User: The target is Darcynin 1 from Fulvivirga marina: MTYSILVLYRATNYWLALSREERGRFFETEIAPIIQKCDERLSIRLFDSEAFHAKTSDFMLVECQNLQDYYYFMEYLRDTELFSKPYIELNDVIIGVENGFQRFEEEEFNKE

The starting antibody Fv, with heavy (HC) and light (LC) chains each numbered sequentially: VH: EVQLVESGGGLVQPGKSLKLSCEASGFDFNFKSMHWVRQAPGRGLESVAYISLNGKEKKYADAVKGRFTVSRDNAKNLLFLQMNILKSEDTAMYYCARRQLPSDYWGQGTMVTVSS VL: DIQMTQSPSSLPASLGDRVTINCQASQDIEDLLNWYQQKPGKAPKLLIYYADNLEDGVPSRFSGSGSGRDSSFTISSLESEDIGSYYCQQRYDKLHTFGPGTKLEIK

Folding the sequences together gives this model.
């Protein structure tokens, strides 16, 4: 079973004050290692529109088979300036199961 | 649509070099670790190389250490495998792959034949 | 590198047999082990992930078990379509090494 997690957020003024080079360095040194650490248990996709401003919806799609892996990923992120400065503020977290009702129906048919 | 397209395979003599390329599209290449996997004709699957998403961590199978180098160009969505000092044992179909949990997504492959 | 072994290397079996393939890692790999089926001329197909989770669309006669260093893969009742090669793969290390494979043949 795959969980899909939408993490909706906005950039803060601390992030907006960074140069493009500083933002890239932050990602490379602080965020990329966390993604690498978790890449056997979950995957992420980032969605934004080139600008690091709060004018558009920014979100992350996380996919995993176990929600504990999502929890650990978020805990690793909380230890960075992403949250402590902060560079982002969370707006919402939405968790869903892809085709969950179809899987439930399949399991009920297999009992027959 | 996710695509991985390998190129650069061919017939080469032992001791020579060959550089494989993999062009990625349809996903955020910069957020994915990449792999090279090979399969010799009639033989099993063999992992060849790994490279982290930022290119700073690399791992190689024992059979290719010191001869092969993996690299990536994140600005161009390209993955490379530089193969030096080729041996007949290196004859195989070579695939690039990216993580698609719980497994991987594989390209179509490019054939490398090392023969006198 | 994490070394993976499989036994047996070749497995002749009859339709309806219970078939078991074993895989051993050179170190503890937790549950980060996949099983694949490969037909001649085809790409490998994922059957089992995280040691014992059945991939969607894979028949329930396939199962996996184990953790740590030792894992097994079972077909409860062999069907003719199950002929092919079977591989375990560890995903604990960054270099995802495969076992040498098991050729499953009908007697």
């Amino acid at each position: 079973m795959t969980y899909s997690i939408l993490v909706l957020y906005r950039a803060t003024n601390y992030w907006l004050a960074l140069s493009r080079e500083e933002r890239g360095r932050f990602f490379e040194t602080e965020i990329a290692p966390i993604i690498q650490k978790c890449d056997e248990r979950l995957s992420i996709r980032l969605f934004d529109s080139e600008a690091f401003h709060a004018k558009t919806s920014d979100f992350m799609l996380v996919e995993c088979q176990n929600l504990q892996d999502y929890y650990y990923f978020m805990e690793y992120l909380r230890d960075t300036e992403l949250f402590s400065k902060p560079y982002i503020e969370l707006n919402d977290v939405i968790i869903g199961v892809e085709n969950g009702f179809q899987r439930f129906e399949e399991e009920e048919f297999n009992k027959e | 649509e996710v695509q991985l397209v390998e190129s650069g395979g061919g017939l080469v003599q032992p001791g020579k070099s060959l550089k494989l390329s993999c062009e990625a599209s349809g996903f955020d290449f910069n957020f994915k670790s990449m792999h090279w996997v090979r399969q010799a004709p009639g033989r099993g699957l063999e992992s060849v190389a790994y490279i982290s998403l930022n290119g700073k961590e690399k791992k190689y199978a024992d059979a290719v250490k010191g001869r092969f180098t993996v690299s990536r160009d994140n600005a161009k969505n390209l993955l490379f495998l530089q193969m030096n000092i080729l041996k007949s044992e290196d004859t195989a179909m070579y695939y690039c792959a990216r993580r698609q949990l719980p497994s991987d997504y594989w390209g179509q492959g490019t054939m490398v034949t090392v023969s006198s | 590198d994490i070394q993976m072994t499989q036994s047996p290397s070749s497995l002749p079996a009859s339709l309806g047999d219970r078939v078991t393939i074993n895989c051993q890692a050179s170190q503890d790999i937790e549950d980060l082990l996949n099983w694949y089926q490969q037909k001649p001329g085809k790409a490998p197909k994922l059957l089992i992930y995280y040691a014992d989770n059945l991939e969607d669309g894979v028949p329930s006669r396939f199962s996996g078990s184990g953790s740590g260093r030792d894992s097994s893969f079972t077909i409860s009742s062999l069907e003719s379509e199950d002929i092919g090669s079977y591989y375990c793969q560890q995903r604990y290390d960054k270099l995802h090494t495969f076992g040498p494979g098991t050729k499953l043949e009908i007697k």

Reply: All structures and binding outcomes here are computational predictions, and none comes from an assay.

User: What happens with HC Phe31Leu, Ser52Thr and Leu53Met?

Reply: Predicted affinity increases, making this the running best. In CDR-H1, HC Leu31 still rests on target Phe27 and Leu46. In CDR-H2, HC Thr52 stays against target Gln36, while HC Met53 adds a backbone hydrogen bond to it and reaches target Ala32 and Ile35. That wider hydrophobic coverage may help, though no edit is isolated.

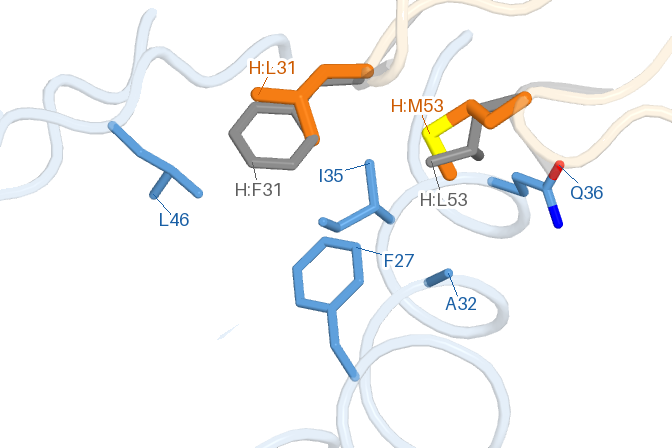
HC Leu53Met and Phe31Leu (old side chains gray, new orange) beside target Phe27, Ala32, Ile35, Gln36 and Leu46 (blue). Each close-up shows one of several predicted models, with close polar atoms joined by dashes; the text follows the consensus of the predictions, so the two can differ.

User: And HC Asn30Phe and Ser33Asn with LC Asn53Ser?

Reply: Computed binding goes down. HC Phe30 finds target Phe27, HC Asn33 hydrogen-bonds to target Asp39, which serine only grazed, and LC position 53 makes no lasting contact either way. These gains don't explain the decline.

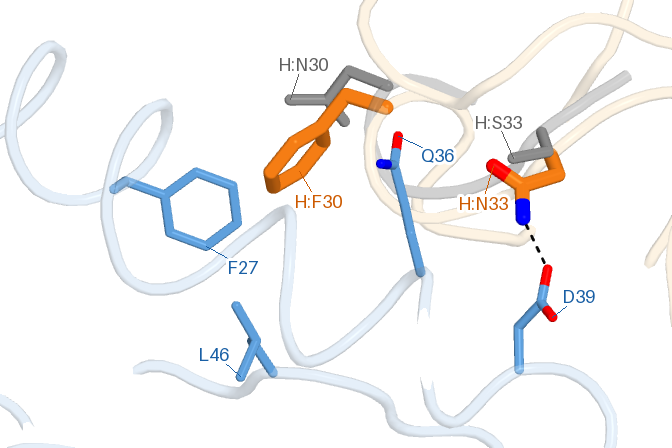
HC Ser33Asn and Asn30Phe near target Phe27, Gln36 and Asp39.

User: What about HC Asn30Phe and Met53Leu with LC Arg91Ala?

Reply: Predicted affinity is about unchanged. HC Phe30 meets target Phe27, and HC Leu53 keeps methionine's contacts. Salt bridges vanish between LC position 91 and target Glu40, and between HC Arg99 and target Asp39, at no evident net cost.

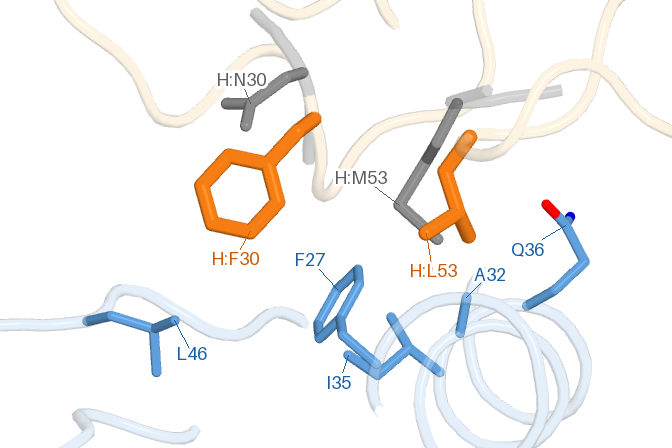
HC Met53Leu and Asn30Phe near target Phe27, Ile35 and Gln36.

User: How do HC Thr52Ala and Met53Leu fare?

Reply: The calculation shows no real preference. HC Ala52 still touches target Gln36, suggesting threonine's hydroxyl is dispensable. HC Leu53 holds target Ile35 and Gln36 but gives up Ala32 and the backbone hydrogen bond.

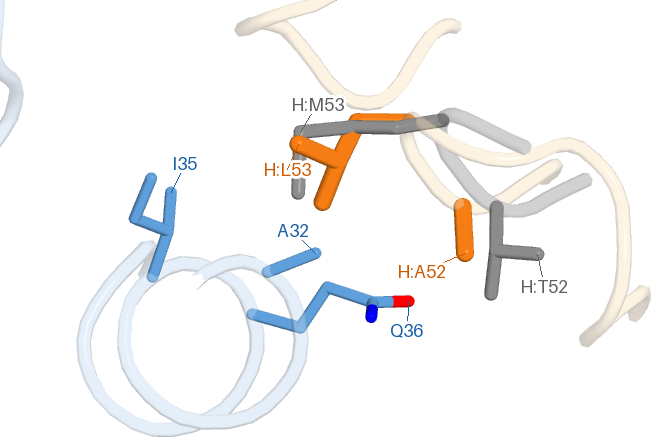
HC Met53Leu and Thr52Ala beside target Ala32, Ile35 and Gln36.

User: Next is HC Ser33Thr with LC Asp31Ser, Tyr49Phe and Asp56Tyr.

Reply: This design is inferior by the score. Removing the LC aspartates breaks salt bridges to target Arg41 and Arg103, a plausible cause. LC Phe49, in the framework, settles against target Gln65, while HC Thr33 remains as peripheral as serine.

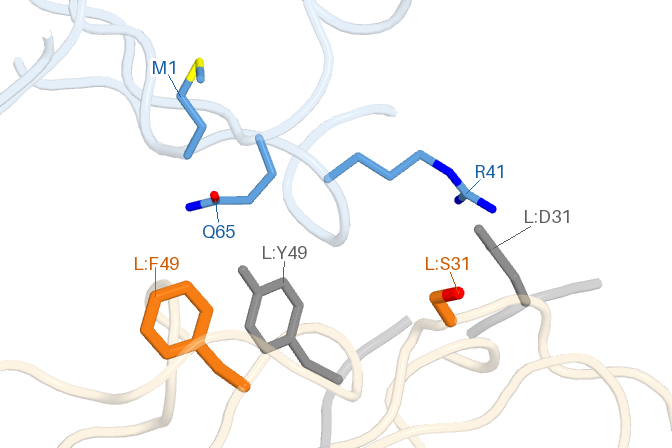
LC Tyr49Phe and Asp31Ser near target Met1, Arg41 and Gln65.

User: What about just HC Asn30Phe and Met53Leu?

Reply: Computed binding stays about level. HC Phe30 adds aromatic contact with target Phe27, while HC Leu53 keeps target Ala32 and Gln36 but loses Ile35. This pair fares similarly with or without LC Arg91Ala, so that arginine seems dispensable here.

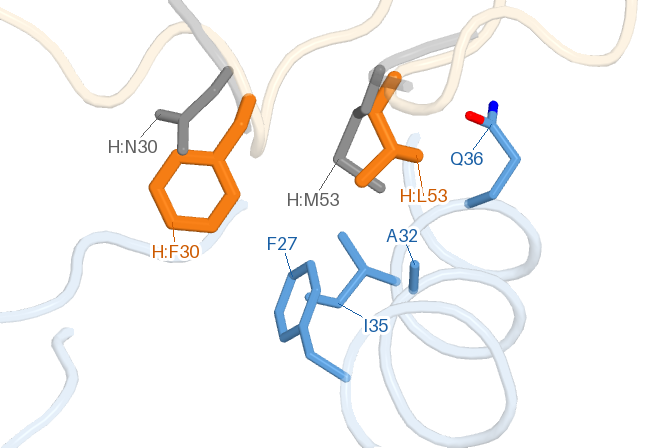
HC Met53Leu and Asn30Phe beside target Phe27, Ala32, Ile35 and Gln36.

User: And HC Arg99Asp and Leu101Gly, in CDR-H3?

Reply: Predicted binding is far weaker, and no reliable complex emerges. HC Arg99 paired with target Asp39 and Glu40, which would probably repel an aspartate. Glycine also removes the HC Leu101 side chain that covered target Glu40, Arg41 and Leu42.

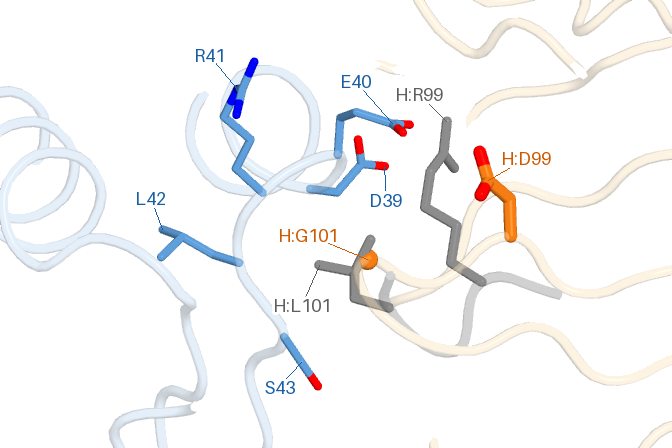
HC Leu101Gly and Arg99Asp near target Asp39, Glu40, Arg41 and Leu42.

User: What do LC Glu30Asn, Asp31Pro, Tyr50Asn and Arg91Thr do?

Reply: The calculation strongly disfavors them and leaves the binding mode uncertain. The original residues formed salt bridges to target Arg41 and Glu40, and LC Tyr50 hydrogen-bonded to target Gln65 and the Glu40 backbone. Stripping this polar network at once is probably too much.

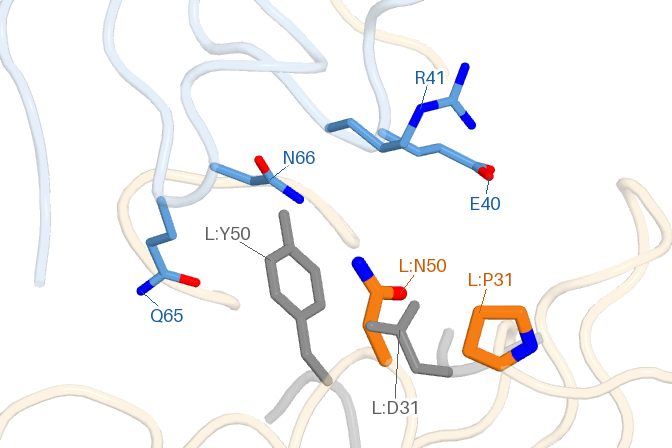
LC Tyr50Asn and Asp31Pro near target Glu40, Arg41 and Gln65.

User: How about HC Asp28Ser and Ser33Lys?

Reply: Predicted affinity decreases. HC Lys33 gains a salt bridge to target Asp39, but HC Leu31 leaves target Phe27 and Leu46, and HC Thr52 leaves target Gln36. HC Ser28 loses aspartate's faint touch on target Leu46. The long lysine may form its charge pair at the expense of neighboring packing.

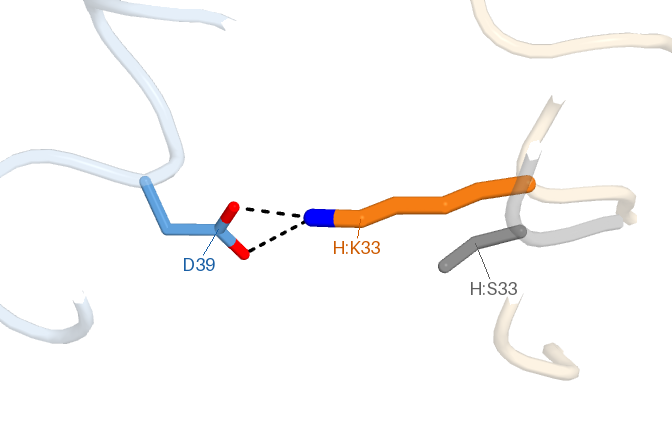
HC Ser33Lys at target Asp39, with the old binder laid onto the new pose.

User: And HC Asn30Phe with LC Ala51Thr?

Reply: The calculation favors this pair, which becomes the running best. HC Phe30 lies against target Phe27, where asparagine had no stable contact. LC position 51 stays off the target. Earlier Phe30 designs did not improve, so threonine may contribute indirectly, but the contacts don't settle it.

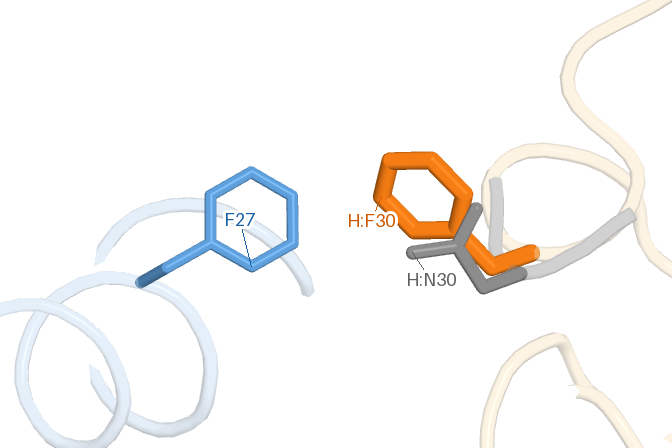
HC Asn30Phe beside target Phe27.

User: What follows from HC Ser33Gly, Leu101Ile and Pro102Leu with LC Glu30Gln?

Reply: Predicted binding is weaker. HC Gly33 loses the hydrogen bond serine now makes to target Asp39, and neutral LC Gln30 loses the salt bridge to target Arg41. HC Ile101 trades target Glu40 for Ser43 and Glu63, while HC Leu102 stays on target Gln65. The polar losses may outweigh the new packing.

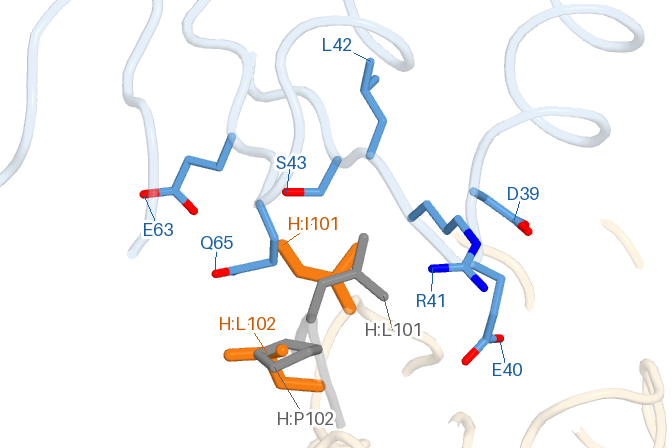
HC Leu101Ile and Pro102Leu near target Glu40, Arg41, Ser43, Glu63 and Gln65.

User: What about LC Ile29Val and Arg91Ala?

Reply: Computed binding goes down. LC position 29 stays off the target, and position 91 only skims target Glu40 before and after. The effect may be indirect, since backbone hydrogen bonds disappear between HC Arg99 and target Asp39, and between LC Tyr49 and target Met1.

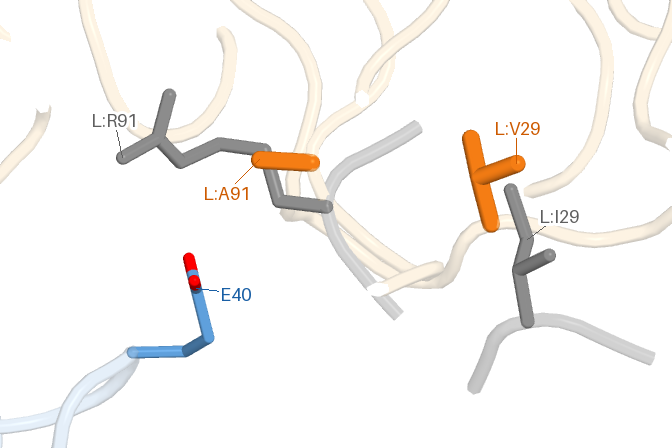
LC Arg91Ala and Ile29Val near target Glu40.

User: And HC Leu31Val and Arg99His with LC Leu32Ile?

Reply: Predicted affinity decreases sharply, with no trustworthy placement on the target. Histidine is shorter and mostly neutral, probably a poor substitute for HC Arg99 at target Asp39 and Glu40. Beta-branched side chains may also fit poorly where HC Leu31 met target Phe27 and Leu46, and LC Leu32 met target Arg41.

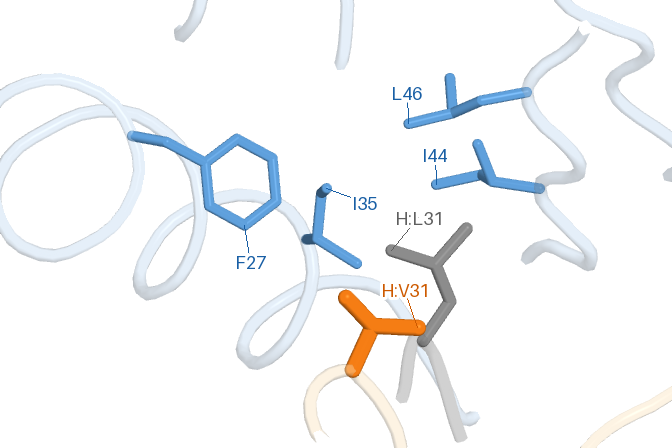
HC Leu31Val near target Phe27, Ile35, Ile44 and Leu46.

User: What about HC Ser33Asn, Thr52Ala and Met53Leu with LC Leu54Phe?

Reply: This design is far superior by the score and becomes the running best. HC Asn33 replaces serine's hydrogen bond to target Asp39 with one to the Gln36 backbone, nestling against both. HC Ala52 and Leu53 retain their packing on that helix, and LC Phe54 stays off the target. HC Lys32 takes over the salt bridge to target Asp39 from HC Arg99, and HC Glu57 hydrogen-bonds to target Gln36. Asn33 appeared earlier in a disfavored design, so any benefit probably depends on its surroundings.

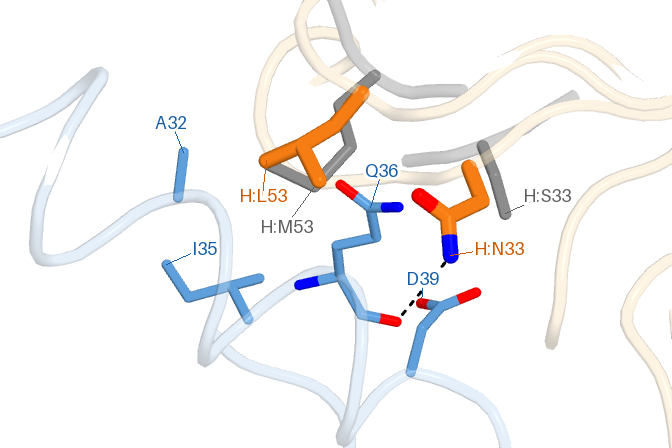
HC Met53Leu and Ser33Asn beside target Ala32, Ile35, Gln36 and Asp39.

User: How do HC Asn33Ser and Pro102Leu compare?

Reply: Computed binding goes down steeply. HC Ser33 hydrogen-bonds to target Gln36 and Asp39 but lacks asparagine's packing and backbone bond. HC Leu102 remains on target Gln65. The HC Lys32 salt bridge to target Asp39 disappears, as does a hydrogen bond from LC Tyr50 to target Glu40, suggesting a disturbed network.

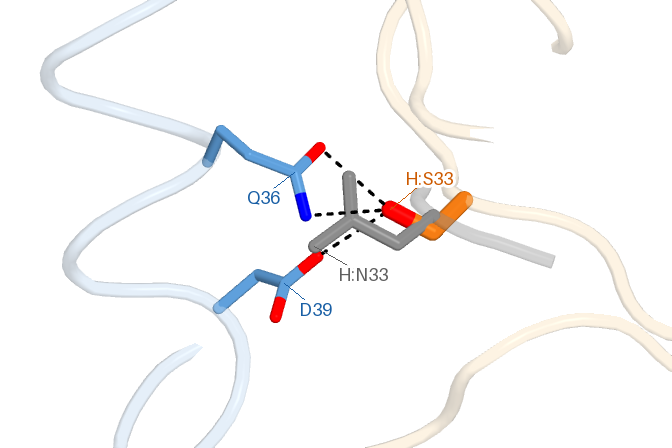
HC Asn33Ser at target Gln36 and Asp39.

User: And HC Asp28Glu, Ala52Arg, Leu53Val and Pro102Gly?

Reply: These are heavily disfavored by the calculation, which finds no dependable arrangement. Arginine may crowd target Gln36, where small residues have fitted, and valine may cover target Ala32 and Ile35 poorly. The other edits put at risk a hydrogen bond to the target Leu46 backbone and packing on target Gln65.

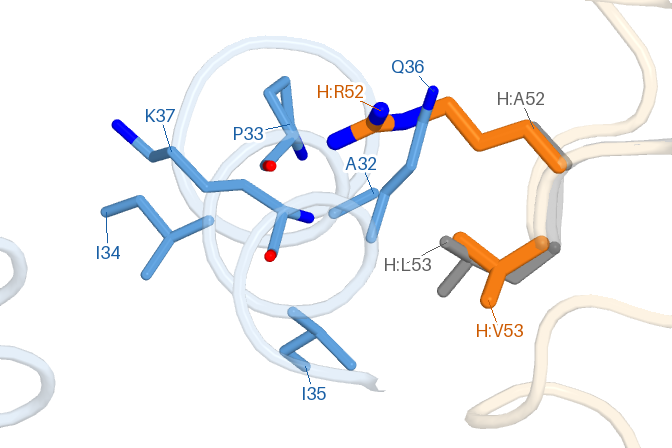
HC Leu53Val and Ala52Arg near target Ala32, Ile35 and Gln36, with the variant laid onto the earlier pose.

User: What about HC Asn33Ser with Arg99Lys?

Reply: Predicted binding is much weaker. HC Lys99 pairs with target Asp39 and Glu40 but lacks arginine's bond to the Glu40 backbone. HC Ser33 bonds to target Asp39 and releases Gln36. Salt bridges from LC Glu30 and Asp31 to target Arg41 return, while that from HC Lys32 to target Asp39 goes. Both serine reversions fare badly, implicating position 33, though neither isolates it.

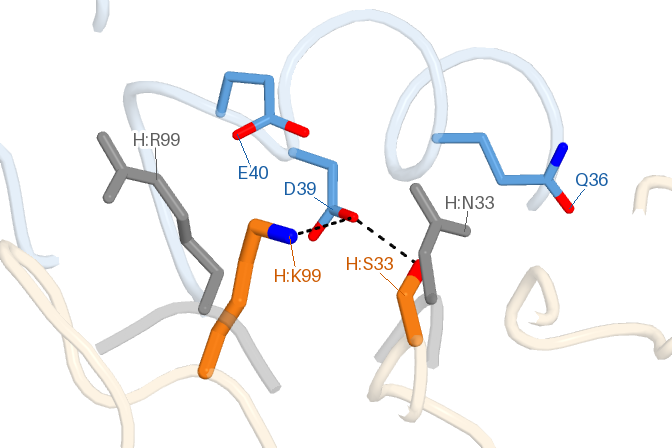
HC Arg99Lys and Asn33Ser near target Gln36, Asp39 and Glu40.

User: Which design is best overall, and what does this target want?

Reply: The best carries HC Asn30Phe, Phe31Leu, Ser33Asn and Ser52Ala with LC Ala51Thr and Leu54Phe, and HC position 53 is leucine again. Its predicted binding is far stronger than the starting design's: VH: EVQLVESGGGLVQPGKSLKLSCEASGFDFFLKNMHWVRQAPGRGLESVAYIALNGKEKKYADAVKGRFTVSRDNAKNLLFLQMNILKSEDTAMYYCARRQLPSDYWGQGTMVTVSS VL: DIQMTQSPSSLPASLGDRVTINCQASQDIEDLLNWYQQKPGKAPKLLIYYTDNFEDGVPSRFSGSGSGRDSSFTISSLESEDIGSYYCQQRYDKLHTFGPGTKLEIK

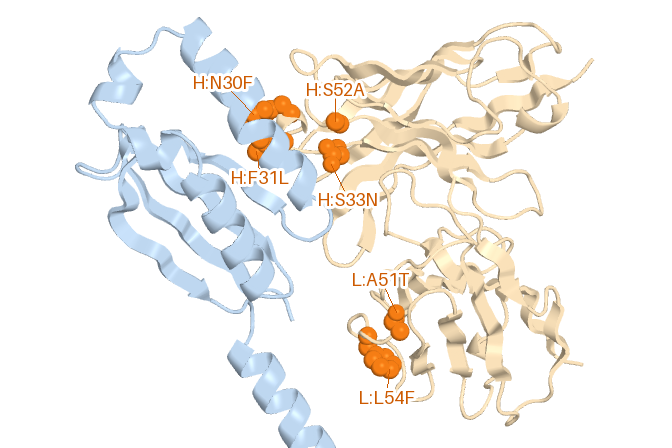
The final complex, with the target pale blue, the binder pale orange and side chains that differ from the start as orange spheres.

The predictions favor hydrophobic cover from HC Phe30 and Leu31 over target Phe27, Ile44 and Leu46, and leucine or methionine at HC 53 over target Ala32 and Ile35. Around target Gln36, they favor a small residue at HC 52 and, in this final setting, asparagine at HC 33. Target Asp39 and Glu40 suit positive partners, notably HC Lys32 and Arg99, with LC Tyr50 hydrogen-bonding to the glutamate. HC Leu101 and Pro102 cover target Arg41, Leu42 and Gln65, and LC Asp56 complements target Arg103.

The predictions argue against replacing HC Arg99, putting bulk at HC 52 or glycine in CDR-H3, and stripping the LC's polar contacts. Those edits all come in groups, so each one's share is uncertain.